The target is Thiamine S protein from Methanomicrobiaceae.

Target sequence: MRIKIKFYARFQEYFGSEIIKEIDNNSTDTLKSIAKSVTEDNPEGQAFIFDDAGNFYDYVILMKNGERIYSDDADEISAEDGDEIRIFPPVSGG

Starting nanobody, numbered sequentially along the chain: EVQLVESGGGVVQPGGSLRLSCVASRISRVTIVMAWYRQTPGNQRDWLATITLKGSTSYADSVKGRFTVSRDNAKNTVYLQMNSLRPEDTALYYCRDLIHGYWGQGTLVTVSS

The two are predicted to dock like this:
């Protein structure tokens, strides 16, 4: 299956605007496990998204196919072929 | 806008300890996510540690177990406790506001006998 991961704002400094990830069609990868996989080669950028325990920080905004996904749910939602996952830092007030 | 000022650098012997501070001012809110970096002449800044407003942390492998990042939200200050210092830790140390991309001016740490 083919998954598109899009990064926004300062996350783009570390990962670019888009990564295409191909995974096994029989995979049980979650949104969290996929995001960890595509960010693992950049530890600095990964530390901006995930804590040392491997959880998304509360300020990270996730969307799957246009719907907001909360960080607590990201490790329970399986990826599907053609999914688009968007990852944003918080909108800053300043 | 936000002003970041590092302090606490100095000369220390190998095996010693040092605590750096990074004070954020000119801001009405406490910083959301801050990181420490270091730089040697002619090289890029290397990421060391990240800390969020709620105290979640991440560390580069090279300093994990020796360095600890912490914060005091009442003072809008982030700290880097450096233990078991080695000559290769000699560098200019910076803090950064990761949301806004602002850098401090740096504080020099020299580890030598």

All structures and binding effects here come from computation rather than experiment.

## Step 1: T57H

The starting nanobody is the first template. Its T57, in CDR2, forms a backbone-to-backbone hydrogen bond with target D52. Which label fits the predicted effect of T57H: beneficial, detrimental or neutral?

Result: Beneficial, by a large margin. H57 keeps the bond, while binder T50 gains contact with target A47, binder S58 with target D51, and binder L98 with target R10. Histidine may help by seating the surrounding residues better. T57H joins the template.

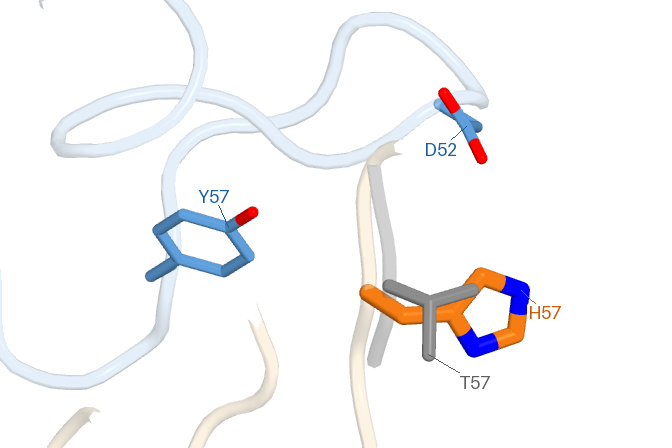
T57H near target D52 and Y57, with the old side chain gray, the new one orange and target residues blue. In every panel, a dashed line is a polar contact in that particular model; the text follows the consensus of the predictions, so the two can differ.

## Step 2: G101V

Binder G101, in CDR3, only grazes target R10. Is predicted binding impaired by G101V?

Result: No, it is preserved. Valine rests against target R10, which is no longer close to the like-charged binder R96 but loses its backbone hydrogen bond with binder L98. These effects may cancel. The template stays.

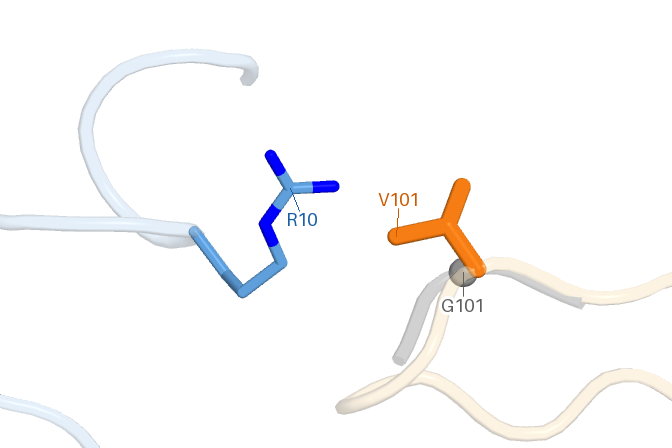
G101V beside target R10.

## Step 3: H57R

Binder H57 pairs its backbone with that of target D52. Is H57R a neutral change for modelled binding?

Result: No, it is strongly detrimental. The backbone bond disappears, binder T50 leaves target A47, and binder S58 loses target D51 and D52. Although its charge would seem to suit this acidic loop, arginine apparently unseats CDR2. H57 is retained.

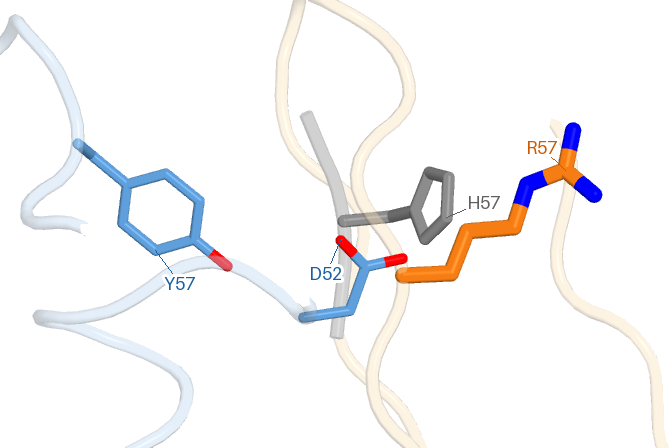
H57R with target D52 and Y57.

## Step 4: T52R+G101D

Binder T52 lies against target Y57 and Y59, and binder G101 skims target R10. For predicted binding, is T52R+G101D an upgrade or a downgrade?

Result: A downgrade. Binder R52 reaches target A47, D51, D52 and the backbone of F50, while binder D101 forms a salt bridge with target R10. The pose shifts, separating binder I32 from target Y59 and P90, and binder V33 from target F48. Arginine's bulk is a plausible cause, though this pair alone cannot establish it. Neither substitution is kept.

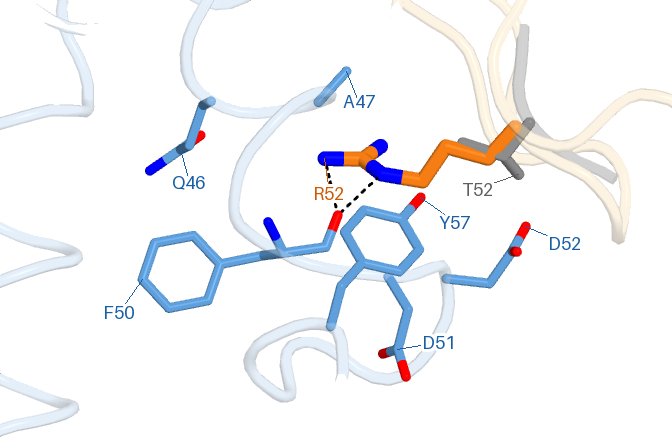
T52R near target A47, F50, D51 and D52, with the old binder overlaid on the new pose.

## Step 5: S58A

Binder S58, in CDR2, touches target A47 and D51 and hydrogen-bonds to target D52. Is binding expected to be worse or better with S58A?

Result: Better. Alanine gives up the hydrogen bond but keeps both packing contacts, and backbone bonding to target R10 passes from binder L98 to I99 and H100. The hydroxyl may have cost more to strip of water than its bond repaid. S58A enters the template.

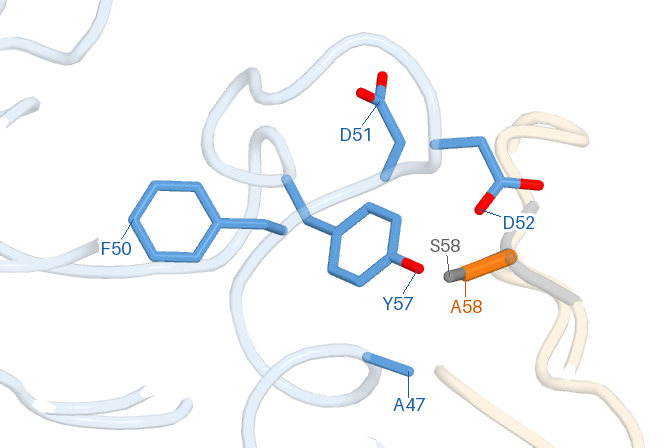
S58A among target A47, D51 and D52.

## Step 6: I99V

Binder I99, in CDR3, contacts target F48, P90 and S92 and has a backbone hydrogen bond to target R10. Would swapping the template for the I99V variant improve predicted binding?

Result: No, it is a lateral change. The shorter valine retains only target P90 and S92, which suggests that the other contacts add little. The template keeps I99.

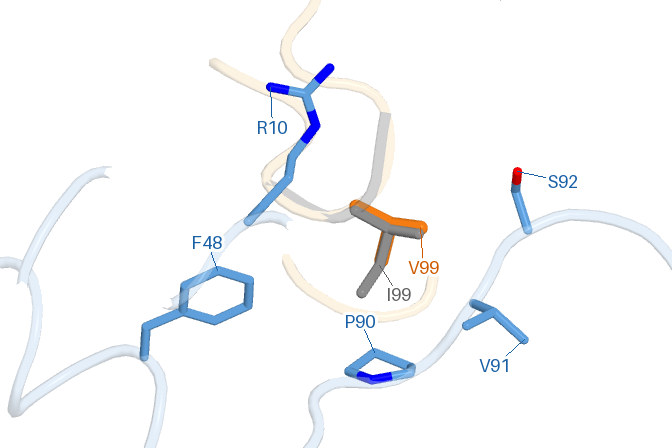
I99V with target R10, F48, P90 and S92.

## Step 7: T50V+L98Q

Binder T50, in CDR2, sits against target A47, and binder L98, in CDR3, against target F48. Should the computed effect of T50V+L98Q be labelled beneficial, detrimental or neutral?

Result: Detrimental, and greatly so. Both contacts survive, and Q98 adds a hydrogen bond to target Y14, so the contacts do not explain the drop. Burying an amide beside an aromatic ring could be costly, as could losing threonine's hydroxyl. Both substitutions are dropped.

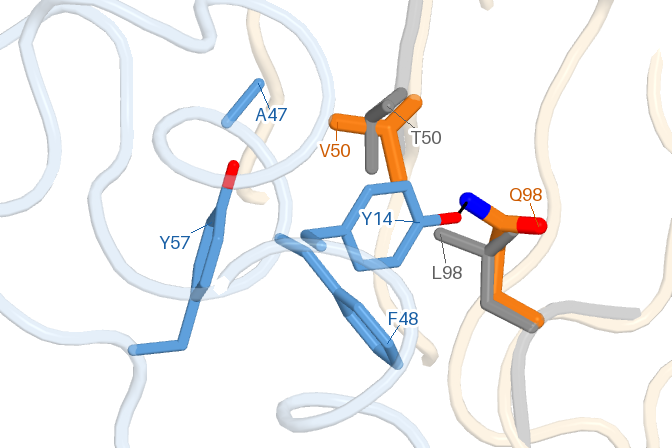
T50V+L98Q near target Y14, A47 and F48.

## Step 8: G101D

Binder G101 has only marginal contact with target R10. Is modelled binding impaired by G101D alone?

Result: No, it is preserved. Aspartate forms a salt bridge with target R10 but also approaches the negative E13, and binder R96 switches its salt bridge from target E13 to E44. Attraction and repulsion probably offset each other. This points to T52R as the problem in step 4, although the template then differed. G101 stays.

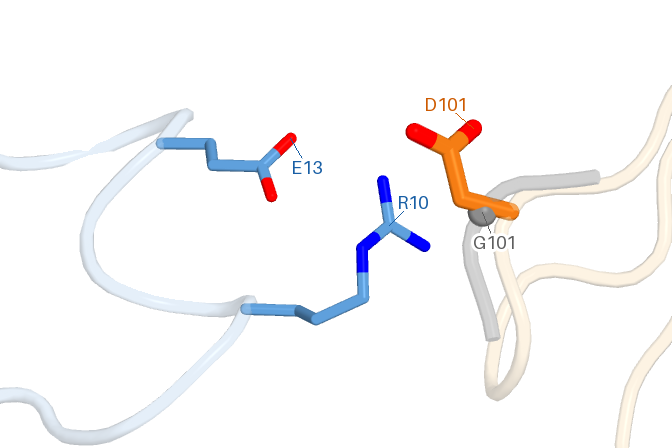
G101D with target R10 and E13.

## Step 9: G101L

Binder G101 offers no side chain to the nearby target R10. Is G101L neutral as far as predicted binding goes?

Result: No, it is detrimental. Leucine leans on target R10, but hydrogen bonds from binder R96 to target Y14 and from binder H100 to target R10 are lost. Since valine and aspartate are tolerated, leucine's greater bulk may disturb its neighbours. The template is unchanged.

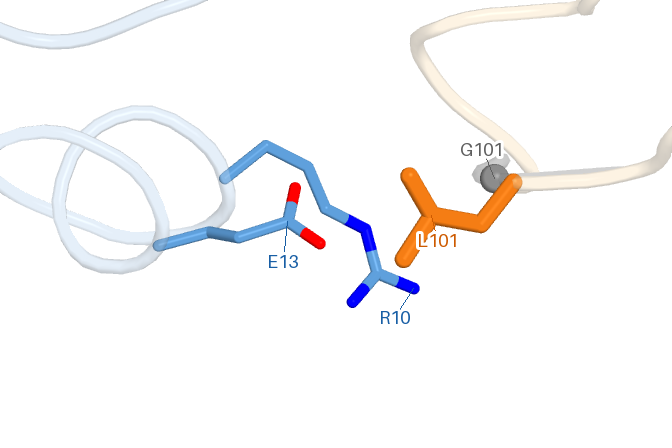
G101L near target R10 and E13.

## Step 10: T50S

Binder T50 meets A47 on a target helix. For computed binding, is T50S an upgrade or a downgrade?

Result: A large downgrade. Serine keeps the hydroxyl but lacks the methyl group, and it scarcely reaches target A47. That methyl likely fills an important gap, though this does not reveal how valine would fare alone. T50 remains.

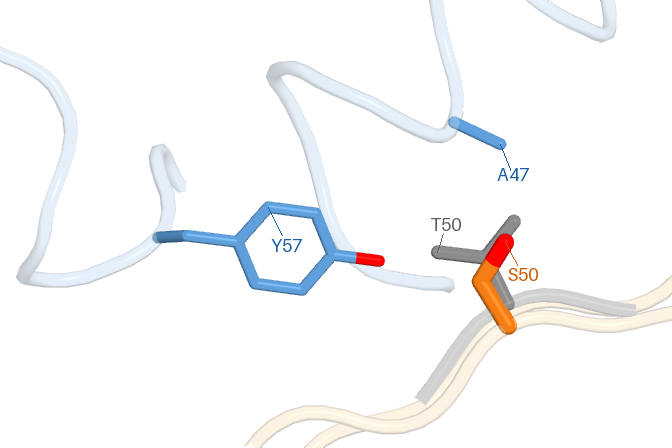
T50S beside target A47 and Y57.

## Step 11: T52A+H100S

Binder T52 rests on target Y57 and Y59. Binder H100, in CDR3, touches target S92 and has a backbone hydrogen bond to target R10. Is predicted binding worse or better with T52A+H100S?

Result: Better. A52 still meets both tyrosines, S100 merely brushes target R10, and binder S56 gains contact with target D51. A smaller residue against the rings may let CDR2 settle closer, but the credit cannot be assigned to either substitution. Both join the template.

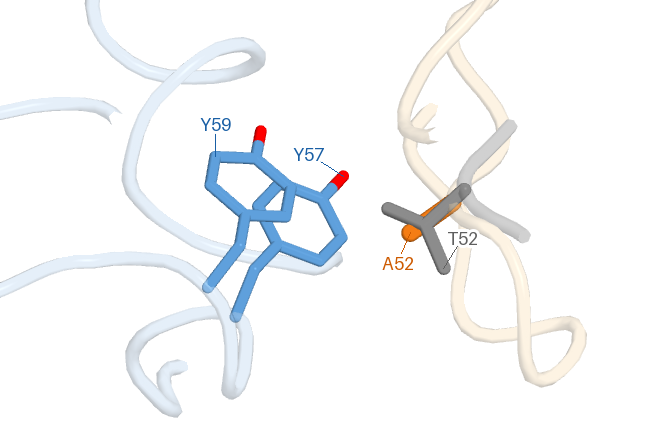
T52A against target Y57 and Y59.

## Step 12: V33Y+Y59N

Binder V33, in CDR1, nestles against target F48 and Y59. The binder's own Y59, in CDR2, makes a backbone hydrogen bond to target D52. Would replacing the template with the V33Y+Y59N variant improve expected binding?

Result: No, it is a severe setback. The complex cannot be modelled reliably, so the new contacts are unknown. Tyrosine may be too large for valine's place among the target's rings, but Y59N could also contribute. Neither is carried forward.

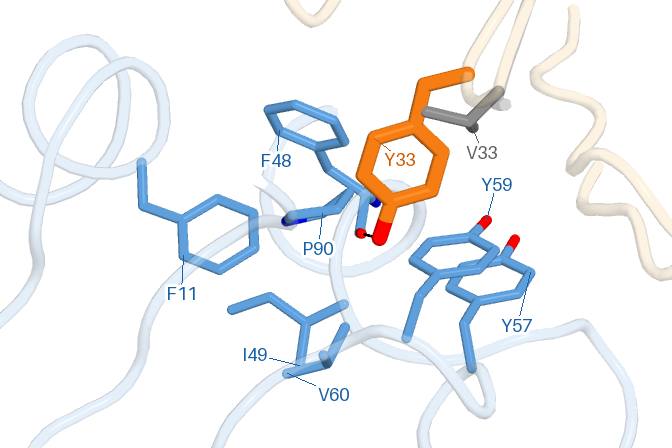
V33Y with target F48, Y57 and Y59.

## Step 13: S100G

Binder S100 lightly brushes target R10. Which describes the predicted effect of S100G: beneficial, detrimental or neutral?

Result: Neutral. Glycine makes the same faint contact, suggesting that the serine side chain does little at the interface. The template keeps S100.

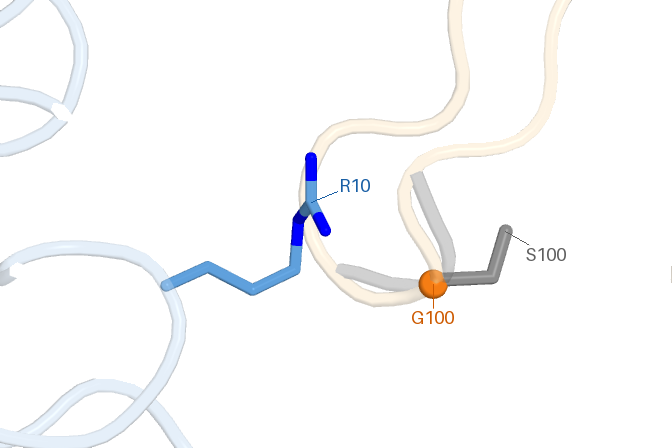
S100G beside target R10.

## Step 14: V33K

Binder V33 presents a small hydrophobic side chain to target F48 and Y59. Is computed binding impaired by V33K?

Result: Yes, severely. No dependable binding geometry emerges, and here a single substitution is responsible. A long, charged lysine probably cannot fit against these rings without a costly loss of hydration. V33 is retained.

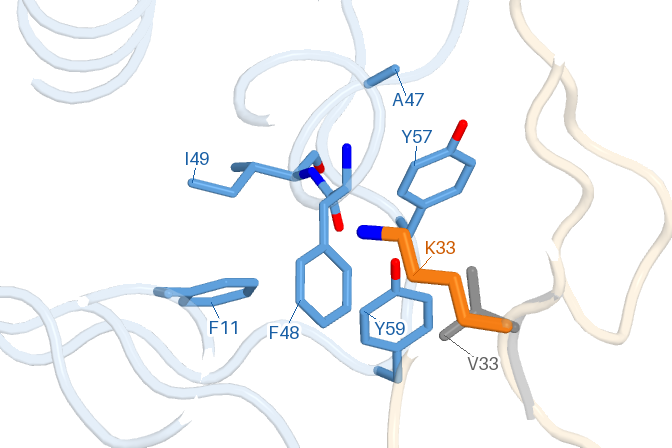
V33K near target F48, Y57 and Y59, with the variant overlaid on the earlier design's pose.

## Step 15: H57P+S100T

Binder H57 bonds backbone to backbone with target D52, while binder S100 grazes target R10. Is H57P+S100T a neutral change for predicted binding?

Result: No, it is detrimental. P57 loses the bond, and T100 remains peripheral. Binder S56 leaves target D51 and Y57 to hydrogen-bond with D52 and A53, and binder I32 loses target P90. Proline, which lacks a backbone NH and restricts the chain, is the likelier cause, though it is not tested alone. The template stands.

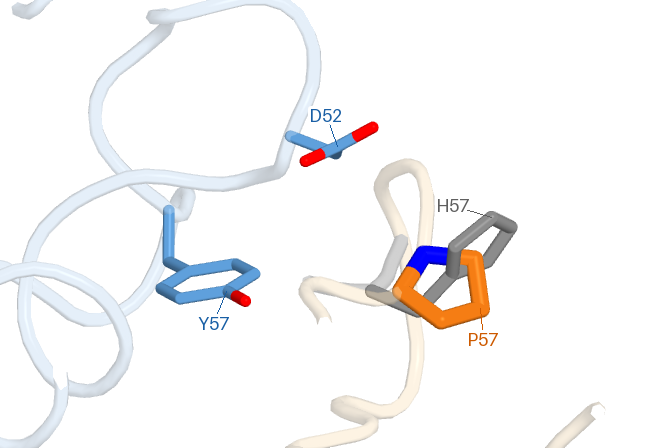
H57P with target D52 and Y57.

## Step 16: Y59L

Binder Y59 engages target D52 through a backbone hydrogen bond. For modelled binding, is Y59L an upgrade or a downgrade?

Result: Neither; it is a sideways move. Leucine keeps the bond, which presumably needs no ring. Binder K64 gains a salt bridge with target D52, while binder R96 loses target Y14 and binder I99 loses target F48. The substitution is not adopted.

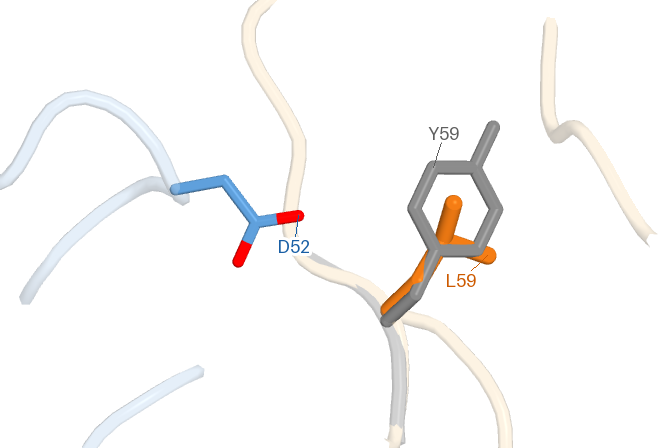
Binder Y59L beside target D52.

## Step 17: L98Y

Binder L98 lies against target F48 and has a backbone hydrogen bond to target R10. Is binding predicted to be worse or better with L98Y?

Result: Worse. Tyrosine keeps both interactions, adds packing against target R10, F11 and Y14, and hydrogen-bonds to the F11 backbone. However, binder R96 loses its bond to target Y14, and binder I99 leaves target F48. The ring may crowd the site, costing more than its added contacts return. L98 stays.

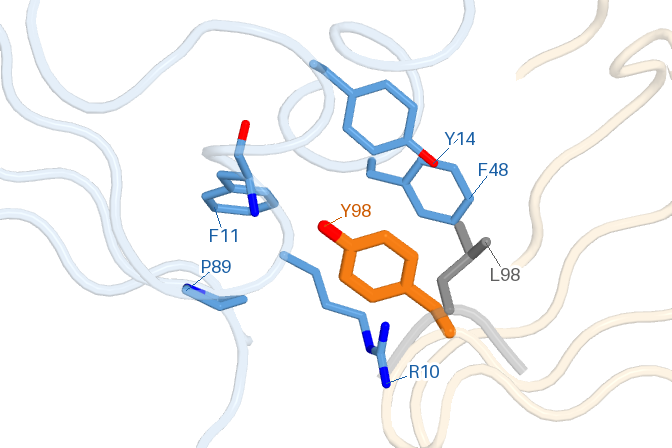
L98Y among target R10, F11, Y14 and F48.

## Step 18: S100D

Binder S100 only just reaches target R10. Would exchanging the template for the S100D variant improve computed binding?

Result: No, it is a lateral change. Aspartate hydrogen-bonds to target S92, while binder I99 loses contact with target F48. The new bond may do little more than replace one to water. S100 remains.

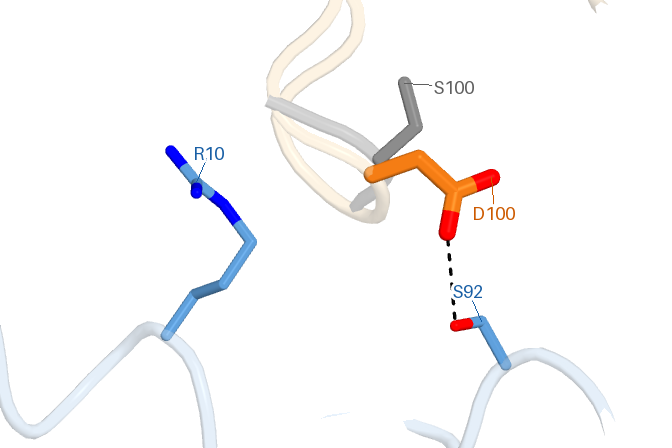
S100D with target R10 and S92.

## Step 19: R29S

Binder R29, in CDR1, makes glancing contact with target G93. Is the predicted effect of R29S beneficial, detrimental or neutral?

Result: Neutral. Serine has no consistent contact with the target, so arginine probably contributes little here. The template is unchanged.

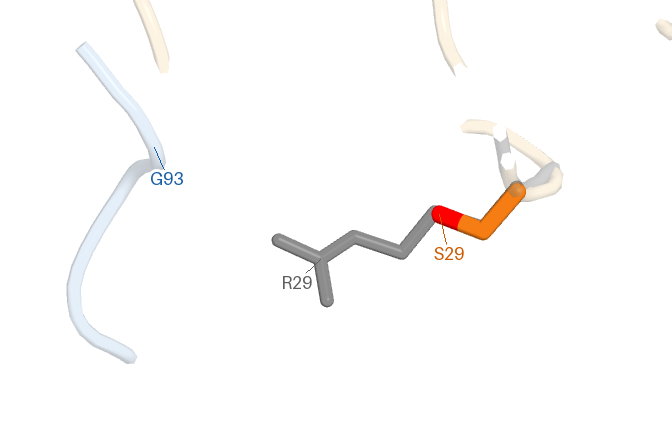
R29S near target G93.

## The final template

The best design carries T52A+T57H+S58A+H100S. It is predicted to bind far better than the starting nanobody, and its interface is modelled with confidence.

Final sequence: EVQLVESGGGVVQPGGSLRLSCVASRISRVTIVMAWYRQTPGNQRDWLATIALKGSHAYADSVKGRFTVSRDNAKNTVYLQMNSLRPEDTALYYCRDLISGYWGQGTLVTVSS

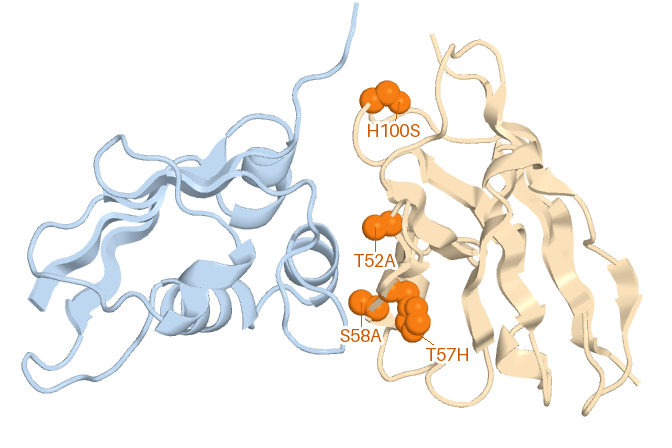
The final complex, with the target pale blue, the binder pale orange and side chains that differ from the start as orange spheres.

## What this target wants

The predictions favor compact, largely nonpolar side chains against target A47, F48, Y57 and Y59. In the binder, that means valine at 33, threonine at 50, alanine at 58 and leucine at 98. Alanine at 52 fits the pattern, although its gain is seen only together with H100S. At the target's D51–D52 loop, they favor intact backbone pairing, with histidine the best residue tried at binder position 57.

Around this core, binder I32 meets target Y59 and P90, binder Y37 and W47 hold the helix containing target E44, and binder K54 and R96 form salt bridges with target D58 and E13. These positions are never varied, so their preferences remain untested. Binder positions 29, 59, 99 and 100 tolerate the single substitutions tried, without predicted gain.

In the binder, the predictions argue against lysine at 33, serine at 50, arginine at 57, tyrosine at 98 and leucine at 101. Paired substitutions also cast doubt on tyrosine at 33, arginine at 52, proline at 57 and the T50V+L98Q combination. Overall, they favor a close fit that preserves the backbone contacts over added bulk or charge.